# Fitting a minibinder to a cellulose-binding protein

A protein surface that mixes aromatic rings with charged and polar groups poses a double problem: a binder must cover the rings without leaving buried polar atoms unpaired. The site studied here, formed by strands and loops of a cellulose binding domain-containing protein from Paenibacillaceae, was such a surface. Every structure and binding effect described below came from prediction, and none was measured.

Target sequence: NTGLTNGTTYYYVVSASNAAGESANSSQVSATPQNVASTLVAQYKLSNANATDNQIYASFNVKNTGTTAVSLSNVKLRYYFTKDGASGLNYYLDYAQVGSGNVGGAFASASGTNADTYLELTFGAGAGSIAAGGQTGDIMIRIAKSDWSNFNEANDYSFDGTMTAFADWNKVTLFASGTLAWGIEP

Starting minibinder: MPETITMLVRTKDGALLRVIATKIGGKLIVTIYDYVDGEPNEFSKLPDMELPEDSTIEDILEALARR

Structure prediction before any mutation:
């Protein structure tokens, strides 16, 4: 079933006053996409340790441990949680190293222990590929309810309150060309 | 004001903040990531600020300065 998908138009503004020098370190240019299951790894970092508040804050990184590049357009990432109420859901992409305009998201129903919903992140053509031995870098998201009510993250399948730095996390799943490539579904 | 505003802000004391202002629930929610000096991919999340929905960029920057 459906949660509300965040289709809101983004306006990107870099502060003019005392603007920081942004480093545009890009990964390798993409090669021919290949489906190399089990070489992709999802990493997760908790961006805010509070398990009960108005927003879920999660950061992800996708690593390619294989020997060939993987096109991000073939990759999907799922974060599983409980909705905690009937209000609509929105997601917000706070930063993505691959380019915020190159990442999309959608909510869908899930079933299983501690999950009734997932957010699925997808990547557009502009996101390119993850080079062999490379990674996407940070993808930072928030999830909020339209009525600004609290989540209880303690019962969320993908949540882990101890993950204060990026680490491999098998309760966030990756799909490559529609096939489970990393992690354990709830 | 746009639905979401994203800024990189360097404070007077040299801190680098990624600041995102989002209209949610009739308020402007200001999300703040404080990046570790010399570590471009490491940050601490600072407490959100809640401002009136019609706040301007100037209001956001002023509120940041008062923290």
């Amino acid at each position: 079933n459906t949660g509300l998908t965040n289709g809101t138009t983004y306006y990107y503004v870099v502060s003019a006053s005392n603007a920081a020098g942004e480093s545009a370190n890009s990964s390798q240019v993409s090669a021919t996409p290949q489906n190399v299951a089990s070489t992709l790894v999802a990493q997760y970092k908790l961006s805010n340790a509070n398990a009960t508040d108005n927003q879920i804050y999660a950061s992800f990184n996708v690593k390619n441990t294989g020997t060939t590049a993987v096109s991000l357009s073939n990759v999907k990432l799922r974060y599983y949680f409980t909705k905690d109420g009937a209000s609509g859901l929105n997601y917000y992409l706070d930063y993505a190293q691959v380019g915020s305009g190159n990442v999309g998201g959608a909510f869908a129903s899930a079933s299983g222990t501690n999950a009734d919903t997932y957010l699925e992140l997808t990547f557009g053509a502009g996101a390119g590929s993850i080079a062999a031995g490379g990674q996407t870098g940070d993808i930072m998201i928030r999830i909020a309810k339209s009525d600004w009510s609290n989540f209880n993250e303690a019962n969320d399948y993908s949540f882990d309150g101890t993950m204060t730095a990026f680490a491999d996390w098998n309760k966030v799943t990756l799909f490559a060309s529609g096939t489970l490539a990393w992690g354990i579904e709830p | 004001m746009p639905e979401t505003i994203t800024m990189l802000v360097r404070t007077k004391d040299g801190a680098l903040l990624r600041v995102i202002a989002t209209k949610i629930g009739g308020k402007l929610i200001v999300t703040i990531y404080d990046y570790v000096d010399g570590e471009p991919n490491e940050f601490s999340k600072l407490p959100d600020m809640e401002l009136p929905e019609d706040s301007t960029i100037e209001d956001i920057l002023e509120a940041l300065a008062r923290r």

The starting binder laid its second and third strands against the target's Tyr92, Asp94, Tyr95, Met140, Arg142 and Trp148, with a loop reaching Lys45, Ser47 and Tyr57. Each mutant was made from, and compared with, the best design so far, called the template. All edits refer to the binder.

## Mutant 1: V9S + Y33Q + E50K

This mutant scored far below the template and could not be docked reliably. Binder Tyr33, in the third strand, had hydrogen-bonded to target Asp94 and lain against Met140, whereas Val9 had no stable contact and Glu50 only grazed target Trp148. Losing the ring was a plausible cause, although the edits were not separated.

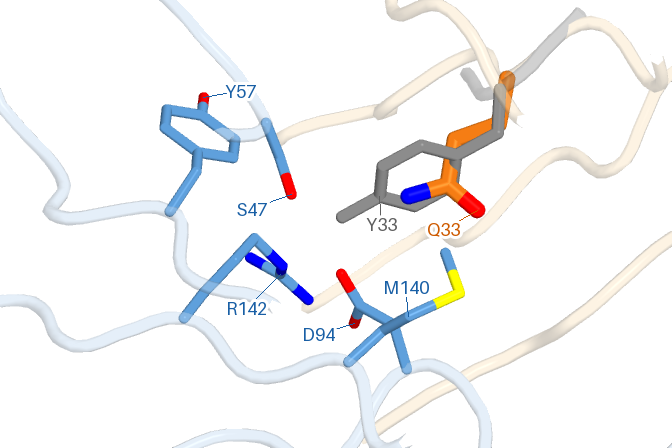
Y33Q is shown near target Asp94 and Met140, with the old side chain gray, the new one orange and target residues blue. Dashes in these pictures mark polar contacts in a single prediction; the description keeps to bonds found in a majority of the models.

## Mutant 2: F43P

F43P was predicted to bind far more weakly. The binder's loop residue Phe43 had rested on target Lys45, Ser47 and Met140, and with proline no convincing complex emerged. Proline is smaller and restricts the backbone, which this template apparently could not accommodate.

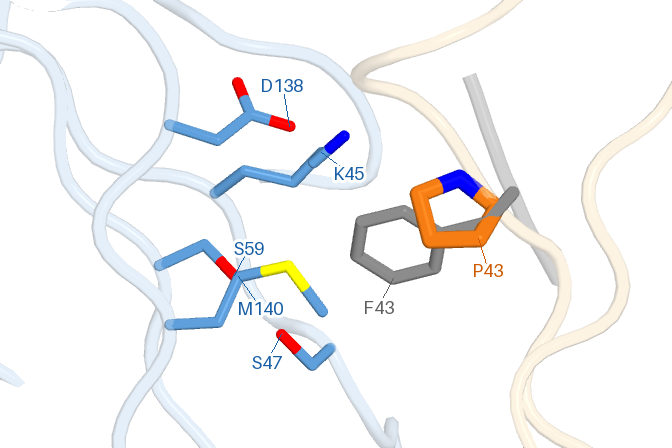
F43P is overlaid on the template's pose beside target Lys45, Ser47 and Met140.

## Mutant 3: T6V + I24V + G25D

Predicted affinity fell steeply with these edits, and the binding mode became uncertain. Binder Thr6 had touched target Tyr12, Ile24 had nestled against Tyr92, Ala144 and Trp148, and Gly25 had skimmed Ser146 and Trp148. Shortening Ile24 or placing a charge in the adjoining loop could each have disturbed the fit.

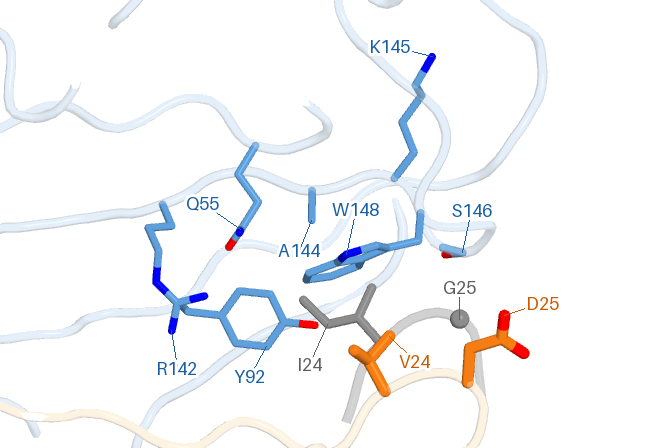
I24V and G25D are shown with target Tyr92, Ala144, Ser146 and Trp148.

## Mutant 4: E3R

The charge reversal E3R was computed to be strongly unfavorable, leaving no dependable pose. Binder Glu3, in a loop near the amino terminus, had only brushed target Thr8, so its contacts did not explain the loss.

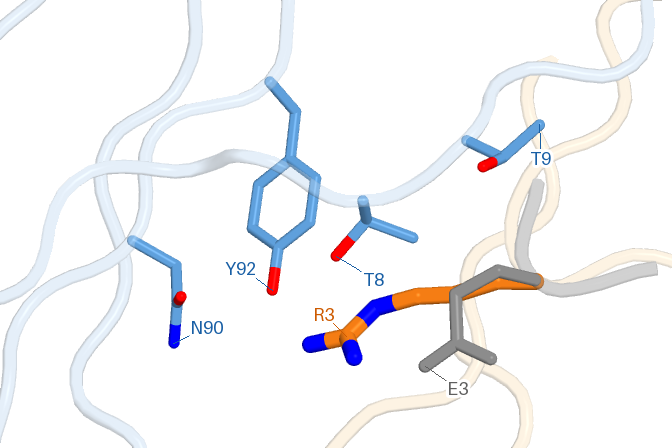
E3R is overlaid on the template's pose near target Thr8 and Tyr92.

## Mutant 5: T6P + R18N + F43P

The combination was far inferior by the score and had no well-defined placement. It replaced binder residues that had touched target Tyr12 (Thr6), Tyr95 (Arg18) and the Met140 patch (Phe43). F43P alone had already unsettled this template, and the added edits did not rescue it.

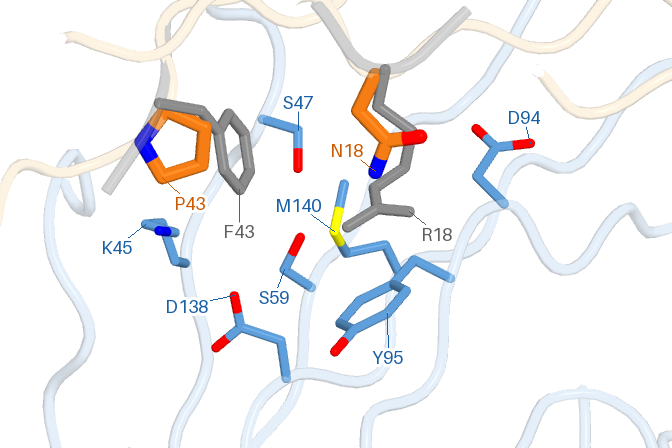
F43P and R18N are overlaid on the template's pose with target Lys45, Ser47, Tyr95 and Met140.

## Mutant 6: E42T

E42T was predicted to bind more tightly and became the template. Neither side chain at this loop position held a stable target contact, but the binder moved. Its Arg18 gained a hydrogen bond to the backbone of target Asp94, and its Asn41 bonded to Tyr95 and touched Gln97, while Phe43 left target Lys45. The benefit seemed indirect, perhaps arising from the neutral, β-branched threonine reshaping the loop.

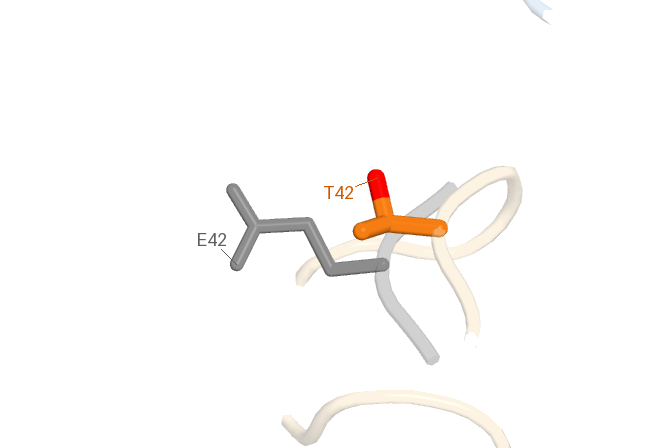
E42T is shown in the new pose, with no target residue close enough to draw.

## Mutant 7: F43P

On the Thr42 template, F43P scored far lower. Binder Phe43 had covered target Tyr95 and Met140; in the shifted complex, proline made only glancing contact around target Leu46, Ser47 and Thr164. Binder Asn41 also lost Tyr95 and Gln97. New contacts elsewhere, including those of the first strand with target Tyr12, apparently did not compensate.

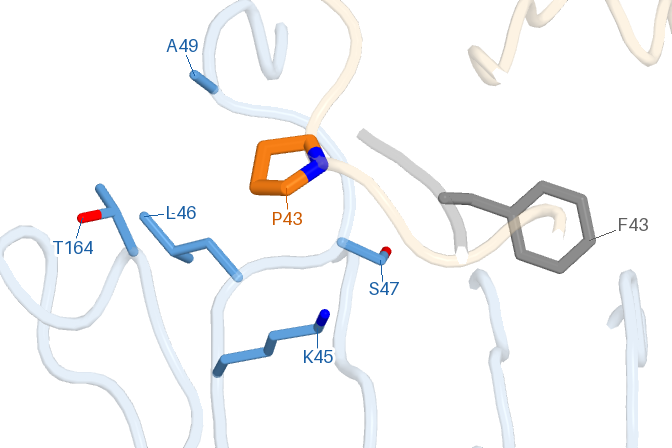
F43P is shown in the new pose beside target Lys45, Leu46, Ser47, Ala49 and Thr164.

## Mutant 8: R10M + D48E + E62D

These edits sharply decreased predicted affinity. Binder Asp48, in a loop, had hydrogen-bonded to target Tyr57; the longer glutamate lost that bond and brought its negative charge close to target Asp53. Repulsion was a likely contributor, though unproven, since position 10 remained peripheral and helix position 62 had no stable contact.

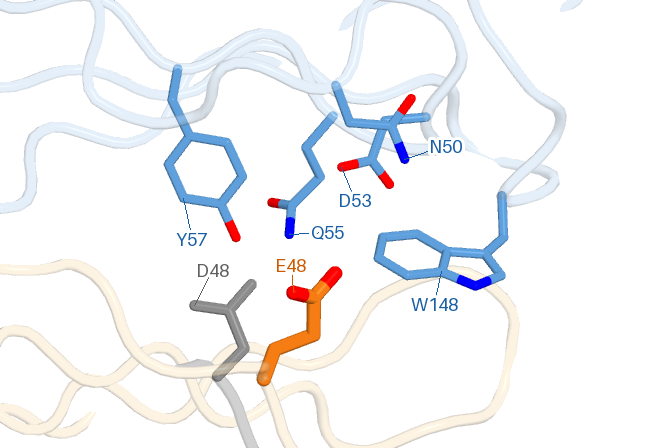
D48E is shown with target Asp53, Gln55 and Tyr57.

## Mutant 9: I29R + F43L + E50I

This mutant scored about level with the template and was not retained. Binder Arg29 lay against target Trp148 as isoleucine had, presumably using its aliphatic stem. Leu43 gave up the contacts with target Tyr95 and Met140, while Ile50 and the unedited Lys27 came away from Trp148. Those contacts were either dispensable here or offset by other effects.

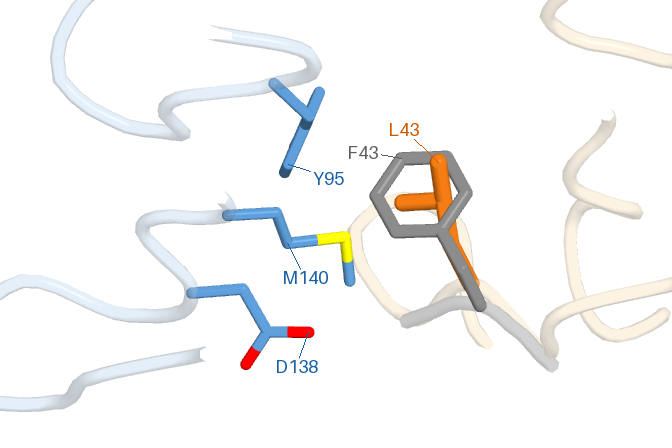
F43L is shown with target Tyr95, Asp138 and Met140.

## Mutant 10: R18K + E62S + A65V

Weaker binding was predicted for this set. Binder Lys18 kept the hydrogen bond to the target's Asp94 backbone but lost arginine's packing against Tyr95. In the helix, Ser62 made no stable contact, and Val65 newly touched target Thr5, Asn6 and Tyr10. The lost packing may have mattered, but no edit was isolated.

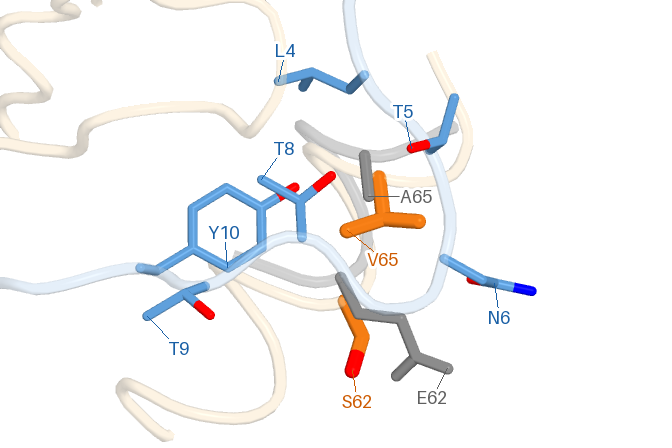
A65V and E62S are shown with target Thr5, Asn6 and Tyr10.

## Mutant 11: G25D

G25D alone was computed to be highly unfavorable, with no credible docking arrangement. The backbone of binder Gly25 had hydrogen-bonded to that of target Ser146. Aspartate may have crowded this close approach or resisted a conformation open to glycine, which could also account for mutant 3.

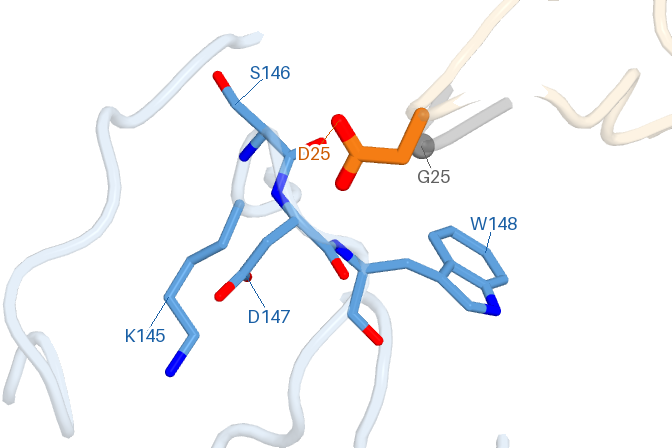
G25D is overlaid on the template's pose beside target Ser146, Asp147 and Trp148.

## Mutant 12: T6P + R18F + F43P

Predicted affinity increased, and this mutant became the template. The binder shifted, seating Pro43 against target Leu46, Ser47, Asn48, Ala49 and Thr164. Binder Thr31 gained a hydrogen bond to target Tyr57, and Glu39 settled against Tyr95 as Asn41 left it. Phe18 only grazed target Asp94 and Tyr95, giving up arginine's hydrogen bond, and Pro6 had no stable contact.

Mutant 7 had carried the same Pro43, so T6P, R18F or both made the difference, possibly by permitting a pose in which proline fitted snugly.

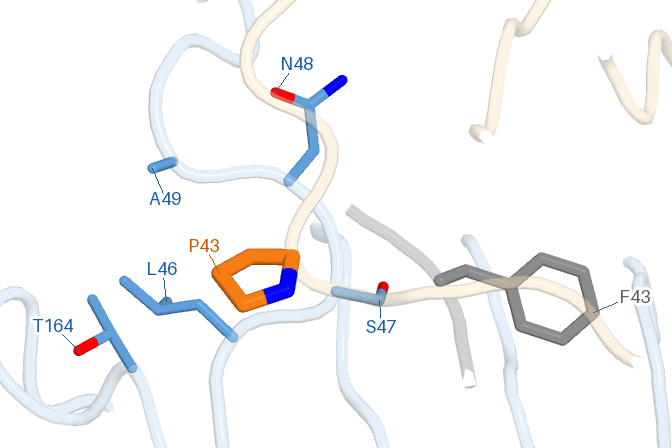
F43P is shown in the new pose with target Leu46, Ser47, Asn48, Ala49 and Thr164.

## Mutant 13: E39N

E39N scored below the template. Binder Glu39, in a loop, had lain against target Tyr95, whereas the shorter asparagine hydrogen-bonded to it instead. Covering the ring appeared to be worth more than the new bond.

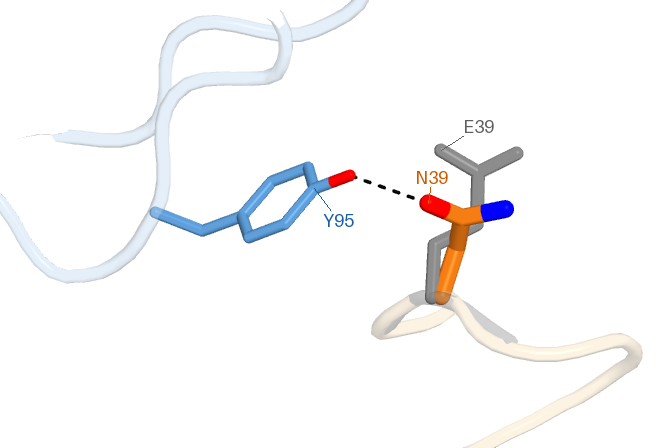
E39N is shown beside target Tyr95.

## Mutant 14: E39Q

With E39Q, predicted affinity was essentially unchanged, and the template stayed. Glutamine preserved the packing against target Tyr95 and added a hydrogen bond to target Asp138. Together with mutant 13, this suggested that length mattered more than charge at binder position 39.

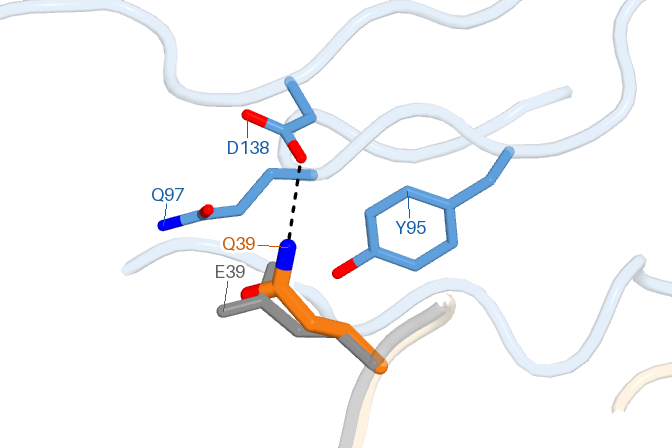
E39Q is shown with target Tyr95, Gln97 and Asp138.

## Mutant 15: E50I

E50I was computed to be roughly neutral and was not kept. Binder Glu50, in the fourth strand, had both touched target Trp148 and hydrogen-bonded to it. Isoleucine kept only the packing, in a shifted pose, so nonpolar contact seemed an adequate substitute.

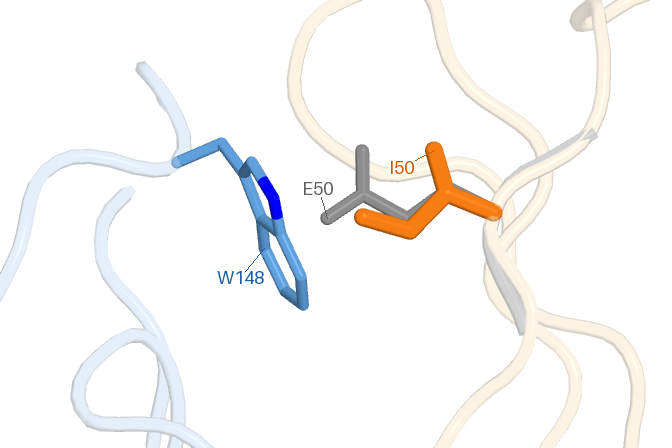
E50I is shown beside target Trp148.

## Mutant 16: T31H

The T31H mutant was predicted to bind much more weakly. Binder Thr31, in the third strand, had fitted against target Tyr57 and Arg142, hydrogen-bonding to the tyrosine. Histidine touched both but lost the bond. The pose shifted, separating binder Tyr33 from target Ser47 and breaking the bond from binder Leu46 to target Asn48. The ring was probably too bulky for this central position.

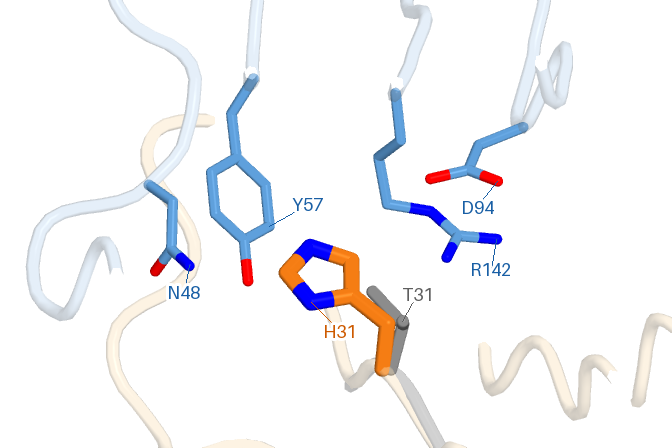
T31H is shown with target Asn48, Tyr57, Asp94 and Arg142.

## Mutant 17: K27A

K27A was inferior by the score. Binder Lys27, in the third strand, had rested on target Trp148, which alanine did not reach. The binder shifted, and its Glu50 also lost packing against that ring. Uncovering the tryptophan from both positions probably contributed, although mutant 9 had tolerated a similar loss in another setting.

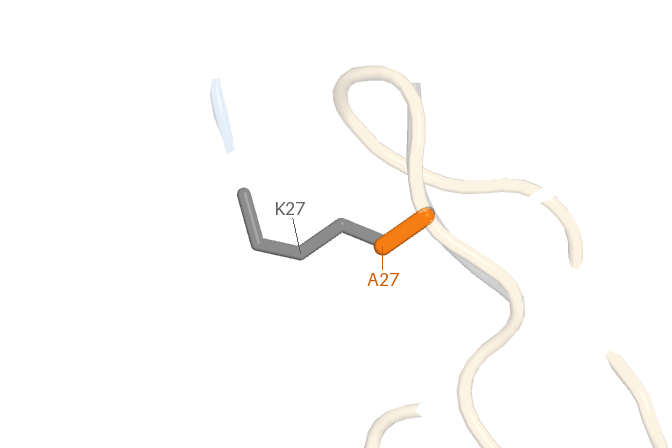
K27A is shown in the new pose, with no target residue close enough to draw.

## What the predictions favored

The best design was mutant 12, carrying T6P + R18F + E42T + F43P. It scored far above the starting binder and had a confidently modelled interface.

Final sequence: MPETIPMLVRTKDGALLFVIATKIGGKLIVTIYDYVDGEPNTPSKLPDMELPEDSTIEDILEALARR

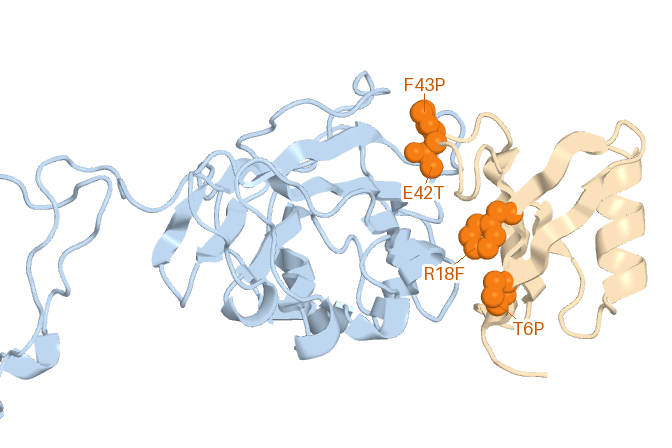
The final complex is shown with the target pale blue, the binder pale orange and the changed side chains as orange spheres.

The predictions favored covering the target's aromatic rings. Binder Ile24, Lys27, Ile29 and Glu50 surrounded target Trp148, with long or branched side chains supplying the packing, and Tyr95 was suited by glutamate or glutamine at binder position 39. At the center, the models favored a small hydroxyl-bearing residue at 31 for target Tyr57, and retained binder Thr22 for Arg142 and Tyr33 for Asp94 and Met140.

The binder's loops were best served by Gly25 beside target Ser146 and by the short Asp48 beside Gln55 and Tyr57. Binder Thr42 through Leu46 ran along target Lys45 through Asn50, held by backbone hydrogen bonds and the packing of Pro43, a residue favored only alongside the edits at 6, 18 and 42. The predictions argued against aspartate at 25, bulk at 31, shortening at 27 or 39, arginine at 3 and, less certainly, extending an acid toward target Asp53.